A nanobody against a stress-response A/B barrel protein

An arginine stood out at this site, a long, charged residue on a helix, with both polar and oily neighbours. It belonged to the target, a stress-response A/B barrel domain-containing protein from Ignatzschineriaceae. Every structure and binding outcome here came from computation, and none was measured.

The target sequence was: MVKHIVLVRFKKETSQAAIRAIFEKIRALESVLPTMQSFDYGLYNGAEARYKGFDYAFYMTFNNAQERDEYLVHPEHVKVGTELRSMLDPEGSESFFAFDYDTDLL

The starting nanobody was: EVQLVESGGGLVQPGRSLTLSCAASGFTVSNYVSGWYRQAPGKQRELVAAIYGGATFYADSVKGRFTISRDNAKNSIYLQMNSLRPEDTALYYCARIAVFGSPNPPVWGQGTQVTVSS

Co-folded model of the target and the binder:
Amino acid sequence: MVKHIVLVRFKKETSQAAIRAIFEKIRALESVLPTMQSFDYGLYNGAEARYKGFDYAFYMTFNNAQERDEYLVHPEHVKVGTELRSMLDPEGSESFFAFDYDTDLL
Amino acid sequence: EVQLVESGGGLVQPGRSLTLSCAASGFTVSNYVSGWYRQAPGKQRELVAAIYGGATFYADSVKGRFTISRDNAKNSIYLQMNSLRPEDTALYYCARIAVFGSPNPPVWGQGTQVTVSS
Repeated sequence: MVKHIVLVRFKKETSQAAIRAIFEKIRALESVLPTMQSFDYGLYNGAEARYKGFDYAFYMTFNNAQERDEYLVHPEHVKVGTELRSMLDPEGSESFFAFDYDTDLL
Repeated sequence: EVQLVESGGGLVQPGRSLTLSCAASGFTVSNYVSGWYRQAPGKQRELVAAIYGGATFYADSVKGRFTISRDNAKNSIYLQMNSLRPEDTALYYCARIAVFGSPNPPVWGQGTQVTVSS
């Protein structure tokens, strides 16, 4: 099973409503990509300030790497991803980080 | 520096084939979603094909006629265009579509012209 984790930092004045709206657009990709599973998102809620400046994360799962790769090339994903990136903090540091792993490896 | 250089465009008759090439430098193509876009005069740029790993995507207008491929050793992507039609006439762009590890905008080549005409 492949886990796809994305960390983001939005532009400072981005409203909570706008953040919810873009994440719900990502969730809606399930309608055209039924292999996308277990989507969730949230605000950093750690006990320690070890979040490296990322304020939100989202997460989804795929049965395998082929399904994840099909998600990545899909034009609806590219379109929603472009909108998300336009909302991210453009200054200095990376404001988008993706980490994928396969639970069947190691 | 990051660059994408397209080649292989030209003037061809309907029903003929062309292969477009895109040489990438300054990054490893297999780490990104790569794609071919096209733009006809007065039209918006449209995604024609994309590739990452073992997955490909094709616009409905080109399915069965066009094939995208990647050569990791040459750090290049290709578009094989068969059964060309006049409506395939456009400026074709190679693109890096940023997916992993960066919010970078797409990187574009300068484009190669394909003209399909009698």

Let us get our bearings, numbering each chain sequentially, without an antibody scheme. The arginine was Arg85, and the binder's CDR3 loop met it through backbone hydrogen bonds at Val99 and Ser102. CDR2 lay along the target's helical surface from Gln66 to Pro75. Each round began from the incumbent, the best design so far.

In the first round, binder Ala98 went to Val, Gly101 to Leu and Pro103 to Glu. Predicted affinity hardly moved, and the starting design stayed. Leu101 settled against target Gly81, while positions 98 and 103 lost their faint contacts, so small gains and losses may have cancelled.

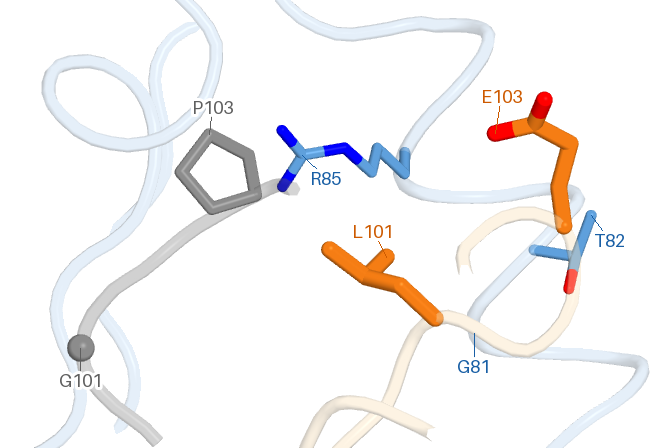
Gly101 to Leu and Pro103 to Glu, with the old binder laid onto the new pose, old side chains in gray, new ones in orange and target Gly81, Thr82 and Arg85 in blue. These views use one predicted model apiece and draw its polar contacts as dashes; the text counts only contacts that most of the models share.

Round two changed Gly54 to Ala, Ala98 to Arg and Ser102 to Tyr, and predicted affinity decreased. Binder Gly54 and Ser102 had made backbone hydrogen bonds to target Gln66 and Arg85. The variant could not be placed reliably, so repulsion between the new arginine and Arg85 was only a guess.

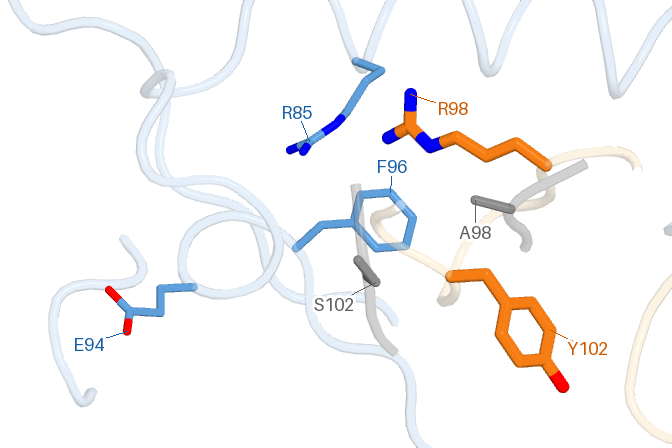
Ala98 to Arg and Ser102 to Tyr, with target Arg85, Glu94 and Phe96.

Next came Phe57 to Tyr, Val99 to Thr and Phe100 to Leu. These were predicted to boost binding greatly, and all three entered the incumbent. Binder Phe100 had rested on target Leu72. Leu100 instead nestled among Ile26, Phe58, His77, Gly81, Leu84 and Phe96, with backbone hydrogen bonds to His4 and His77. A flexible leucine probably fitted this largely hydrophobic pocket better than a broad ring. But Thr99 also gained packing on target His77, and Tyr57 kept its predecessor's partners, so no replacement earned sole credit.

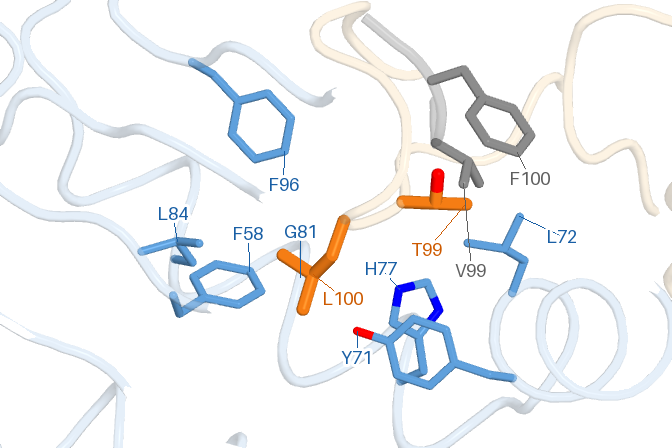
Phe100 to Leu and Val99 to Thr near target Phe58, His77, Leu84 and Phe96, with the old binder laid onto the new pose.

Round four took Tyr57 to Phe, Ser102 to Thr and Pro103 to Asp. Predicted affinity decreased. Positions 57 and 102 kept their contacts. Asp103 added packing on target Ser93 but lacked the proline's backbone bond to Arg85, and binder Leu100 lost its bond to His4, suggesting that the loop had shifted.

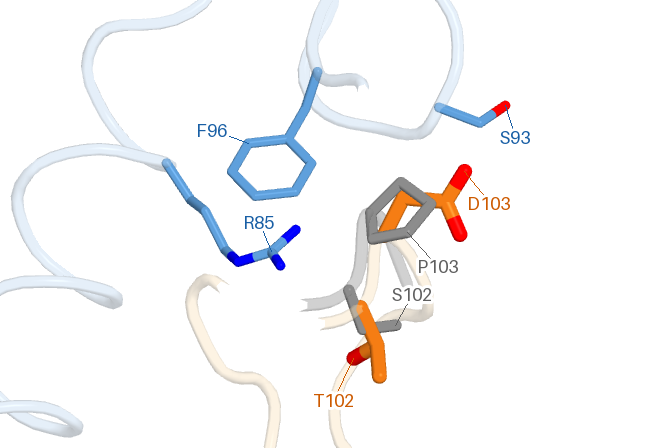
Pro103 to Asp and Ser102 to Thr, with target Arg85, Ser93 and Phe96.

In CDR2, Ile51 to Trp with Ala55 to Tyr was predicted to diminish binding severely. The small Ala55 had sat against target Asp69 and Glu70, while Ile51 only grazed Val73. No dependable structure emerged, but two large rings may have crowded the interface or distorted the loop.

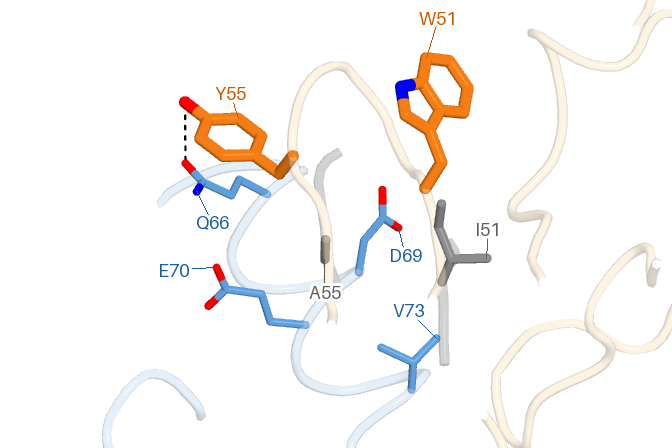
Ala55 to Tyr and Ile51 to Trp, with target Gln66, Asp69, Glu70 and Val73.

The sixth round combined Val33 to Ile, Thr99 to Glu and Gly101 to Ser, and predicted affinity decreased. In CDR1, Ile33 lost target Val73, and in CDR3, Glu99 no longer leaned on His77. Binder Leu100 gave up both histidine bonds and its contact with Phe58. That loosening in the pocket apparently outweighed a new backbone bond from Gly54 to target Asp69.

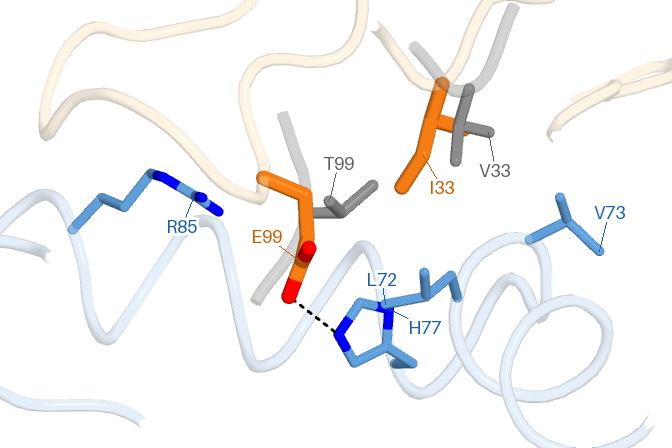
Thr99 to Glu and Val33 to Ile, with target Leu72, Val73, His77 and Arg85.

With Ala55 to Arg, Tyr57 to Phe and Leu100 to Lys, predicted affinity decreased sharply. The modelled complex was too uncertain to read. Burying a charge where leucine had met hydrophobic side chains would be expected to cost dearly, though the bulky arginine could also have contributed.

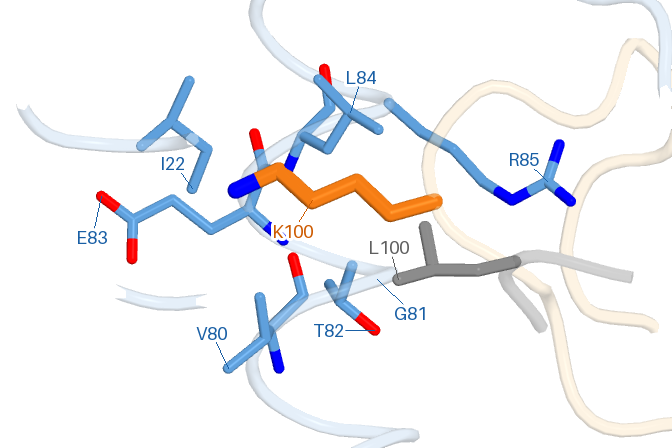
Leu100 to Lys near target Ile22, Gly81, Leu84 and Arg85, with the variant laid onto the earlier design's pose.

Round eight brought Thr56 to Ile in CDR2 and Asn104 to Asp in CDR3. Predicted affinity increased, and both were carried forward. Before and after, these positions only brushed target Val73 and Arg85, respectively, although binder Ala55 gained packing on Val73. The aspartate might have attracted Arg85 from a distance, but the contacts explained little.

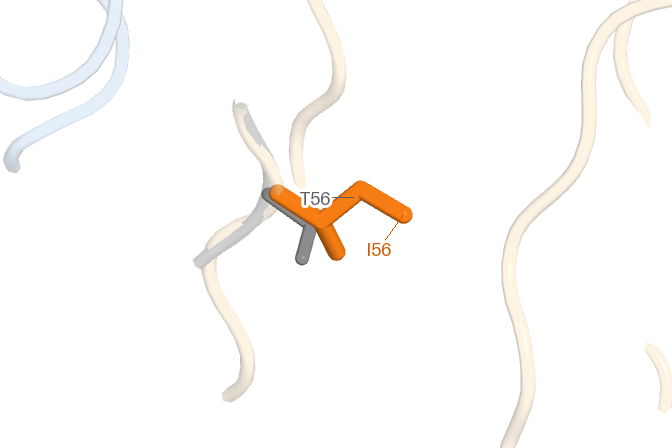
Thr56 to Ile, with no target residue close enough to be drawn.

The ninth round, Gly53 to Asn, Ser102 to Asn and Pro106 to Gly, was predicted to boost binding, and the variant became the incumbent. Where glycine had scarcely reached target Asp69, Asn53 formed a hydrogen bond, a natural pairing of amide and carboxylate. Asn102 preserved the backbone bond to Arg85, position 106 still had no steady partner, and binder Leu100 regained packing on Leu84. The new bond was a plausible cause, though never tested alone.

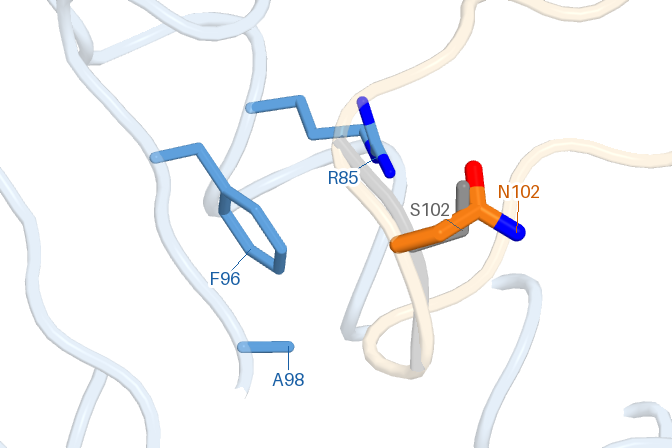
Ser102 to Asn, with target Arg85, Phe96 and Ala98.

Then Tyr52 to Phe, Gly54 to Ala and Ile56 to Asn left predicted affinity about level, so the incumbent stood. Phe52 lay against target Asp69 and Leu72 just as tyrosine had, suggesting that the ring mattered more than its hydroxyl. Ala54 lost the backbone bond to Gln66 without evident net cost, and position 56 remained peripheral.

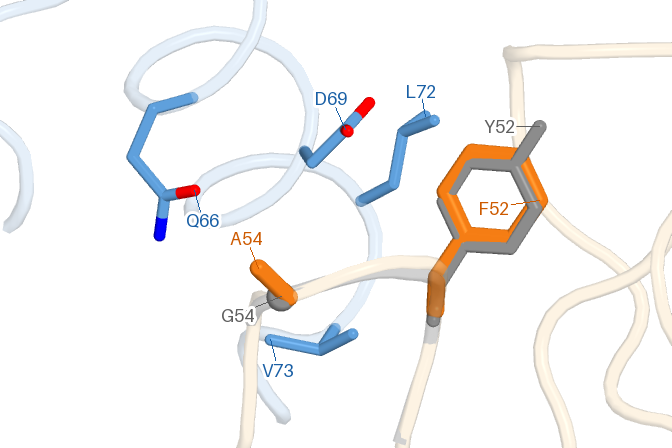
Tyr52 to Phe and Gly54 to Ala, with target Gln66, Asp69, Leu72 and Val73.

Round eleven paired Ala50 to Met with Asn53 to Arg and was predicted to diminish binding. Met50 reached much further than alanine, touching target Val73, His74, Pro75 and Val78. Arg53, however, traded the hydrogen bond to Asp69 for simple packing and brought its positive charge near target Arg68. Binder Gly54 also lost its bond to Gln66. The added surface apparently could not compensate.

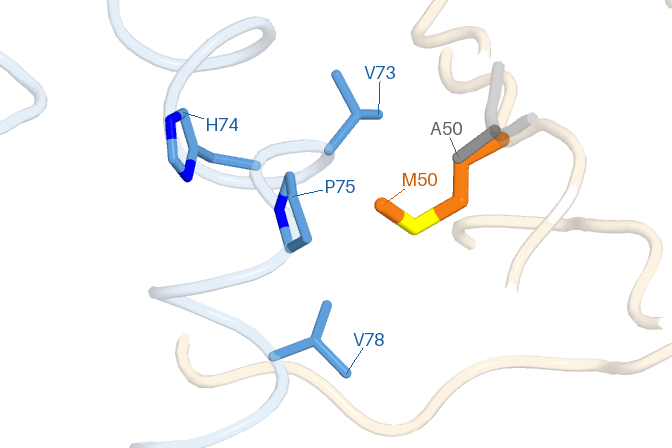
Ala50 to Met, with target Val73, His74, Pro75 and Val78.

After Tyr52 to Phe, Leu100 to Ile and Asp104 to Gly, predicted affinity decreased steeply. Ile100 still occupied the pocket and even reached target Val6, but both backbone bonds to the histidines disappeared, and binder Pro103 came away from Ser93. Isoleucine branches next to the backbone, which may have altered how the loop sat. Phe52 kept its contacts, while Gly104 removed a charge and could have loosened the loop.

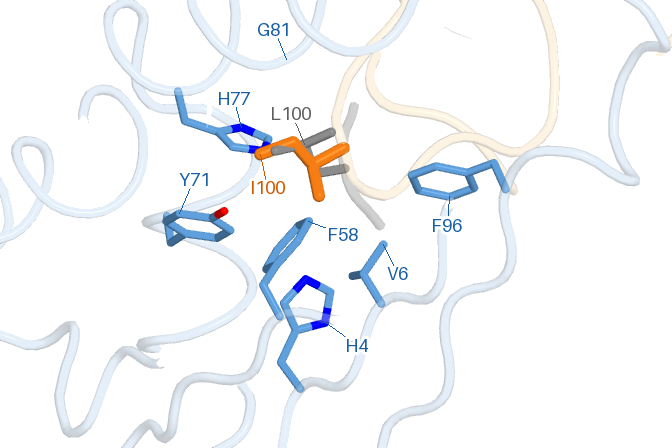
Leu100 to Ile, with target His4, Val6, Phe58, His77 and Phe96.

In round thirteen, Pro103 to Ser and Gly106 to Pro made no appreciable difference to predicted affinity, and neither was kept. Serine reproduced the proline's backbone bond to target Arg85 and its packing against Ser93 and Phe96. Position 106 again found no lasting contact.

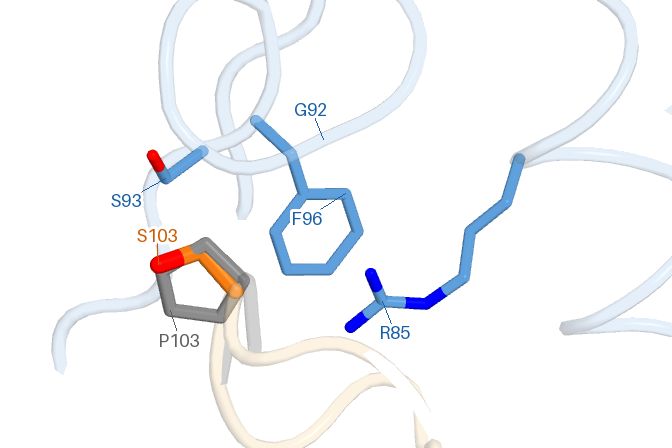
Pro103 to Ser, with target Arg85, Gly92, Ser93 and Phe96.

Ile51 to Val and Asn53 to Met followed, and were predicted to diminish binding greatly. Methionine touched target Asp69 but could not donate asparagine's hydrogen bond, and binder Pro103 lost contact with Ser93. This strengthened the case for the amide, although Val51, still hardly in contact, might have changed the support beneath CDR2.

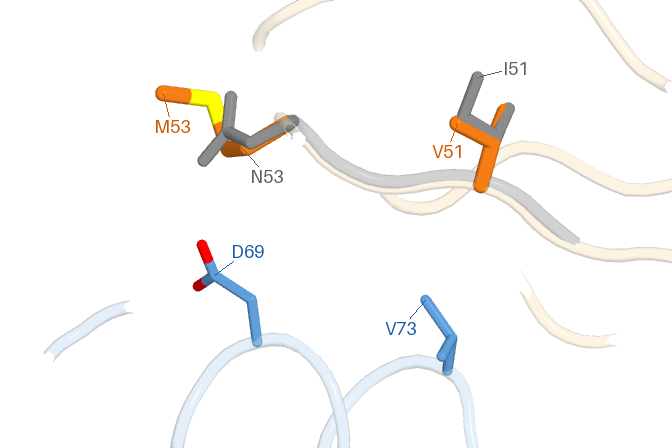
Asn53 to Met and Ile51 to Val, with target Asp69 and Val73.

Round fifteen changed Ile56 to Leu, Gly101 to Leu and Pro103 to Ser, with a large decrease in predicted affinity. Leu56 stayed marginal, while binder Leu101 and Ala50 gained packing on target Leu72 and Val73, respectively. Against that, Leu100 lost Leu84, position 103 lost Ser93, and Gly54 lost its bond to Gln66. Leu101 had appeared without net harm in round one, so perhaps its bulk mattered only once its neighbour occupied the pocket.

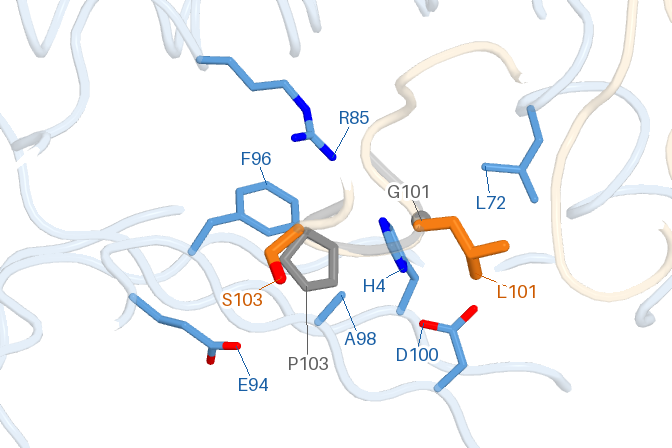
Pro103 to Ser and Gly101 to Leu, with target His4, Leu72, Arg85 and Phe96.

Round sixteen took Ile51 to Phe, Tyr57 to Val and Leu100 to Val. Predicted affinity decreased drastically. There was no trustworthy pose to inspect, but the shorter valines may have fallen short of target Val73 and Pro75 at one position and underfilled the pocket at the other. The ring at 51 could also have disturbed CDR2.

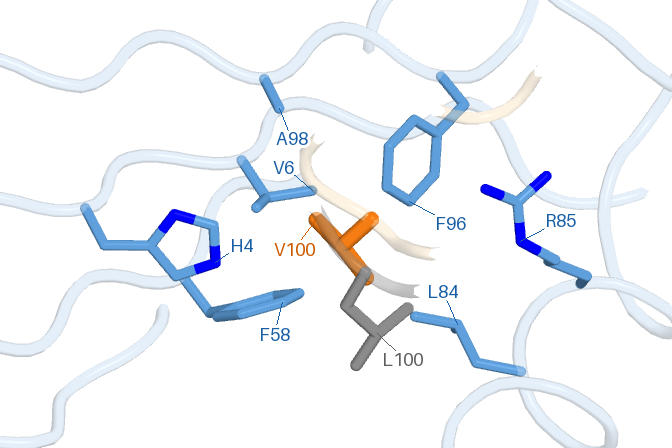
Leu100 to Val near target His4, Phe58, Leu84 and Phe96, with the variant laid onto the earlier design's pose.

The best design was therefore the incumbent from round nine, with a confidently modelled interface and predicted affinity far above the start. It carried Gly53 to Asn, Thr56 to Ile, Phe57 to Tyr, Val99 to Thr, Phe100 to Leu, Ser102 to Asn, Asn104 to Asp and Pro106 to Gly.

Its sequence was: EVQLVESGGGLVQPGRSLTLSCAASGFTVSNYVSGWYRQAPGKQRELVAAIYNGAIYYADSVKGRFTISRDNAKNSIYLQMNSLRPEDTALYYCARIATLGNPDPGVWGQGTQVTVSS

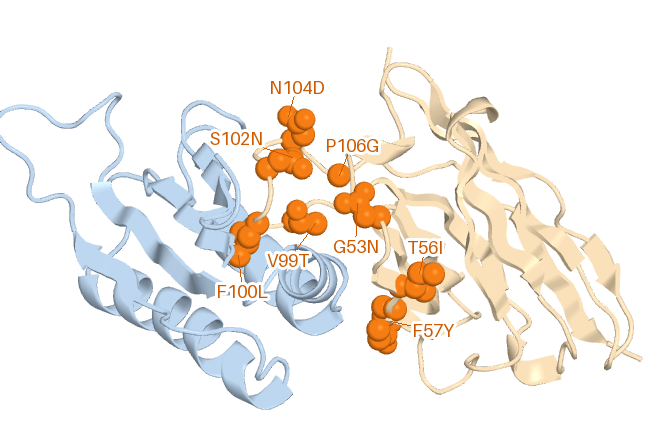
The whole final complex, with the target in pale blue, the binder in pale orange and side chains that differ from the start as orange spheres.

So what did this target want? The predictions favored leucine at binder position 100, seated among target Phe58, Leu84 and Phe96 with backbone bonds to His4 and His77. Around it, they favored threonine at 99, glycine at 101, and backbone bonds to target Arg85 from positions 99, 102 and 103. In CDR2, they favored an amide at 53 facing target Asp69, a small residue at 55, and aromatic rings at 52 and 57. Binder Val33, Leu47 and Ile97 completed the hydrophobic cover over the helices.

Since replacements always came in groups, the cautions remained inferences. The predictions disfavored designs with a charge or a beta-branched side chain at 100, long side chains at 53, bulk at 55, or a replacement for Ile51. Above all, they favored keeping the pocket filled and its hydrogen bonds intact over adding contact elsewhere.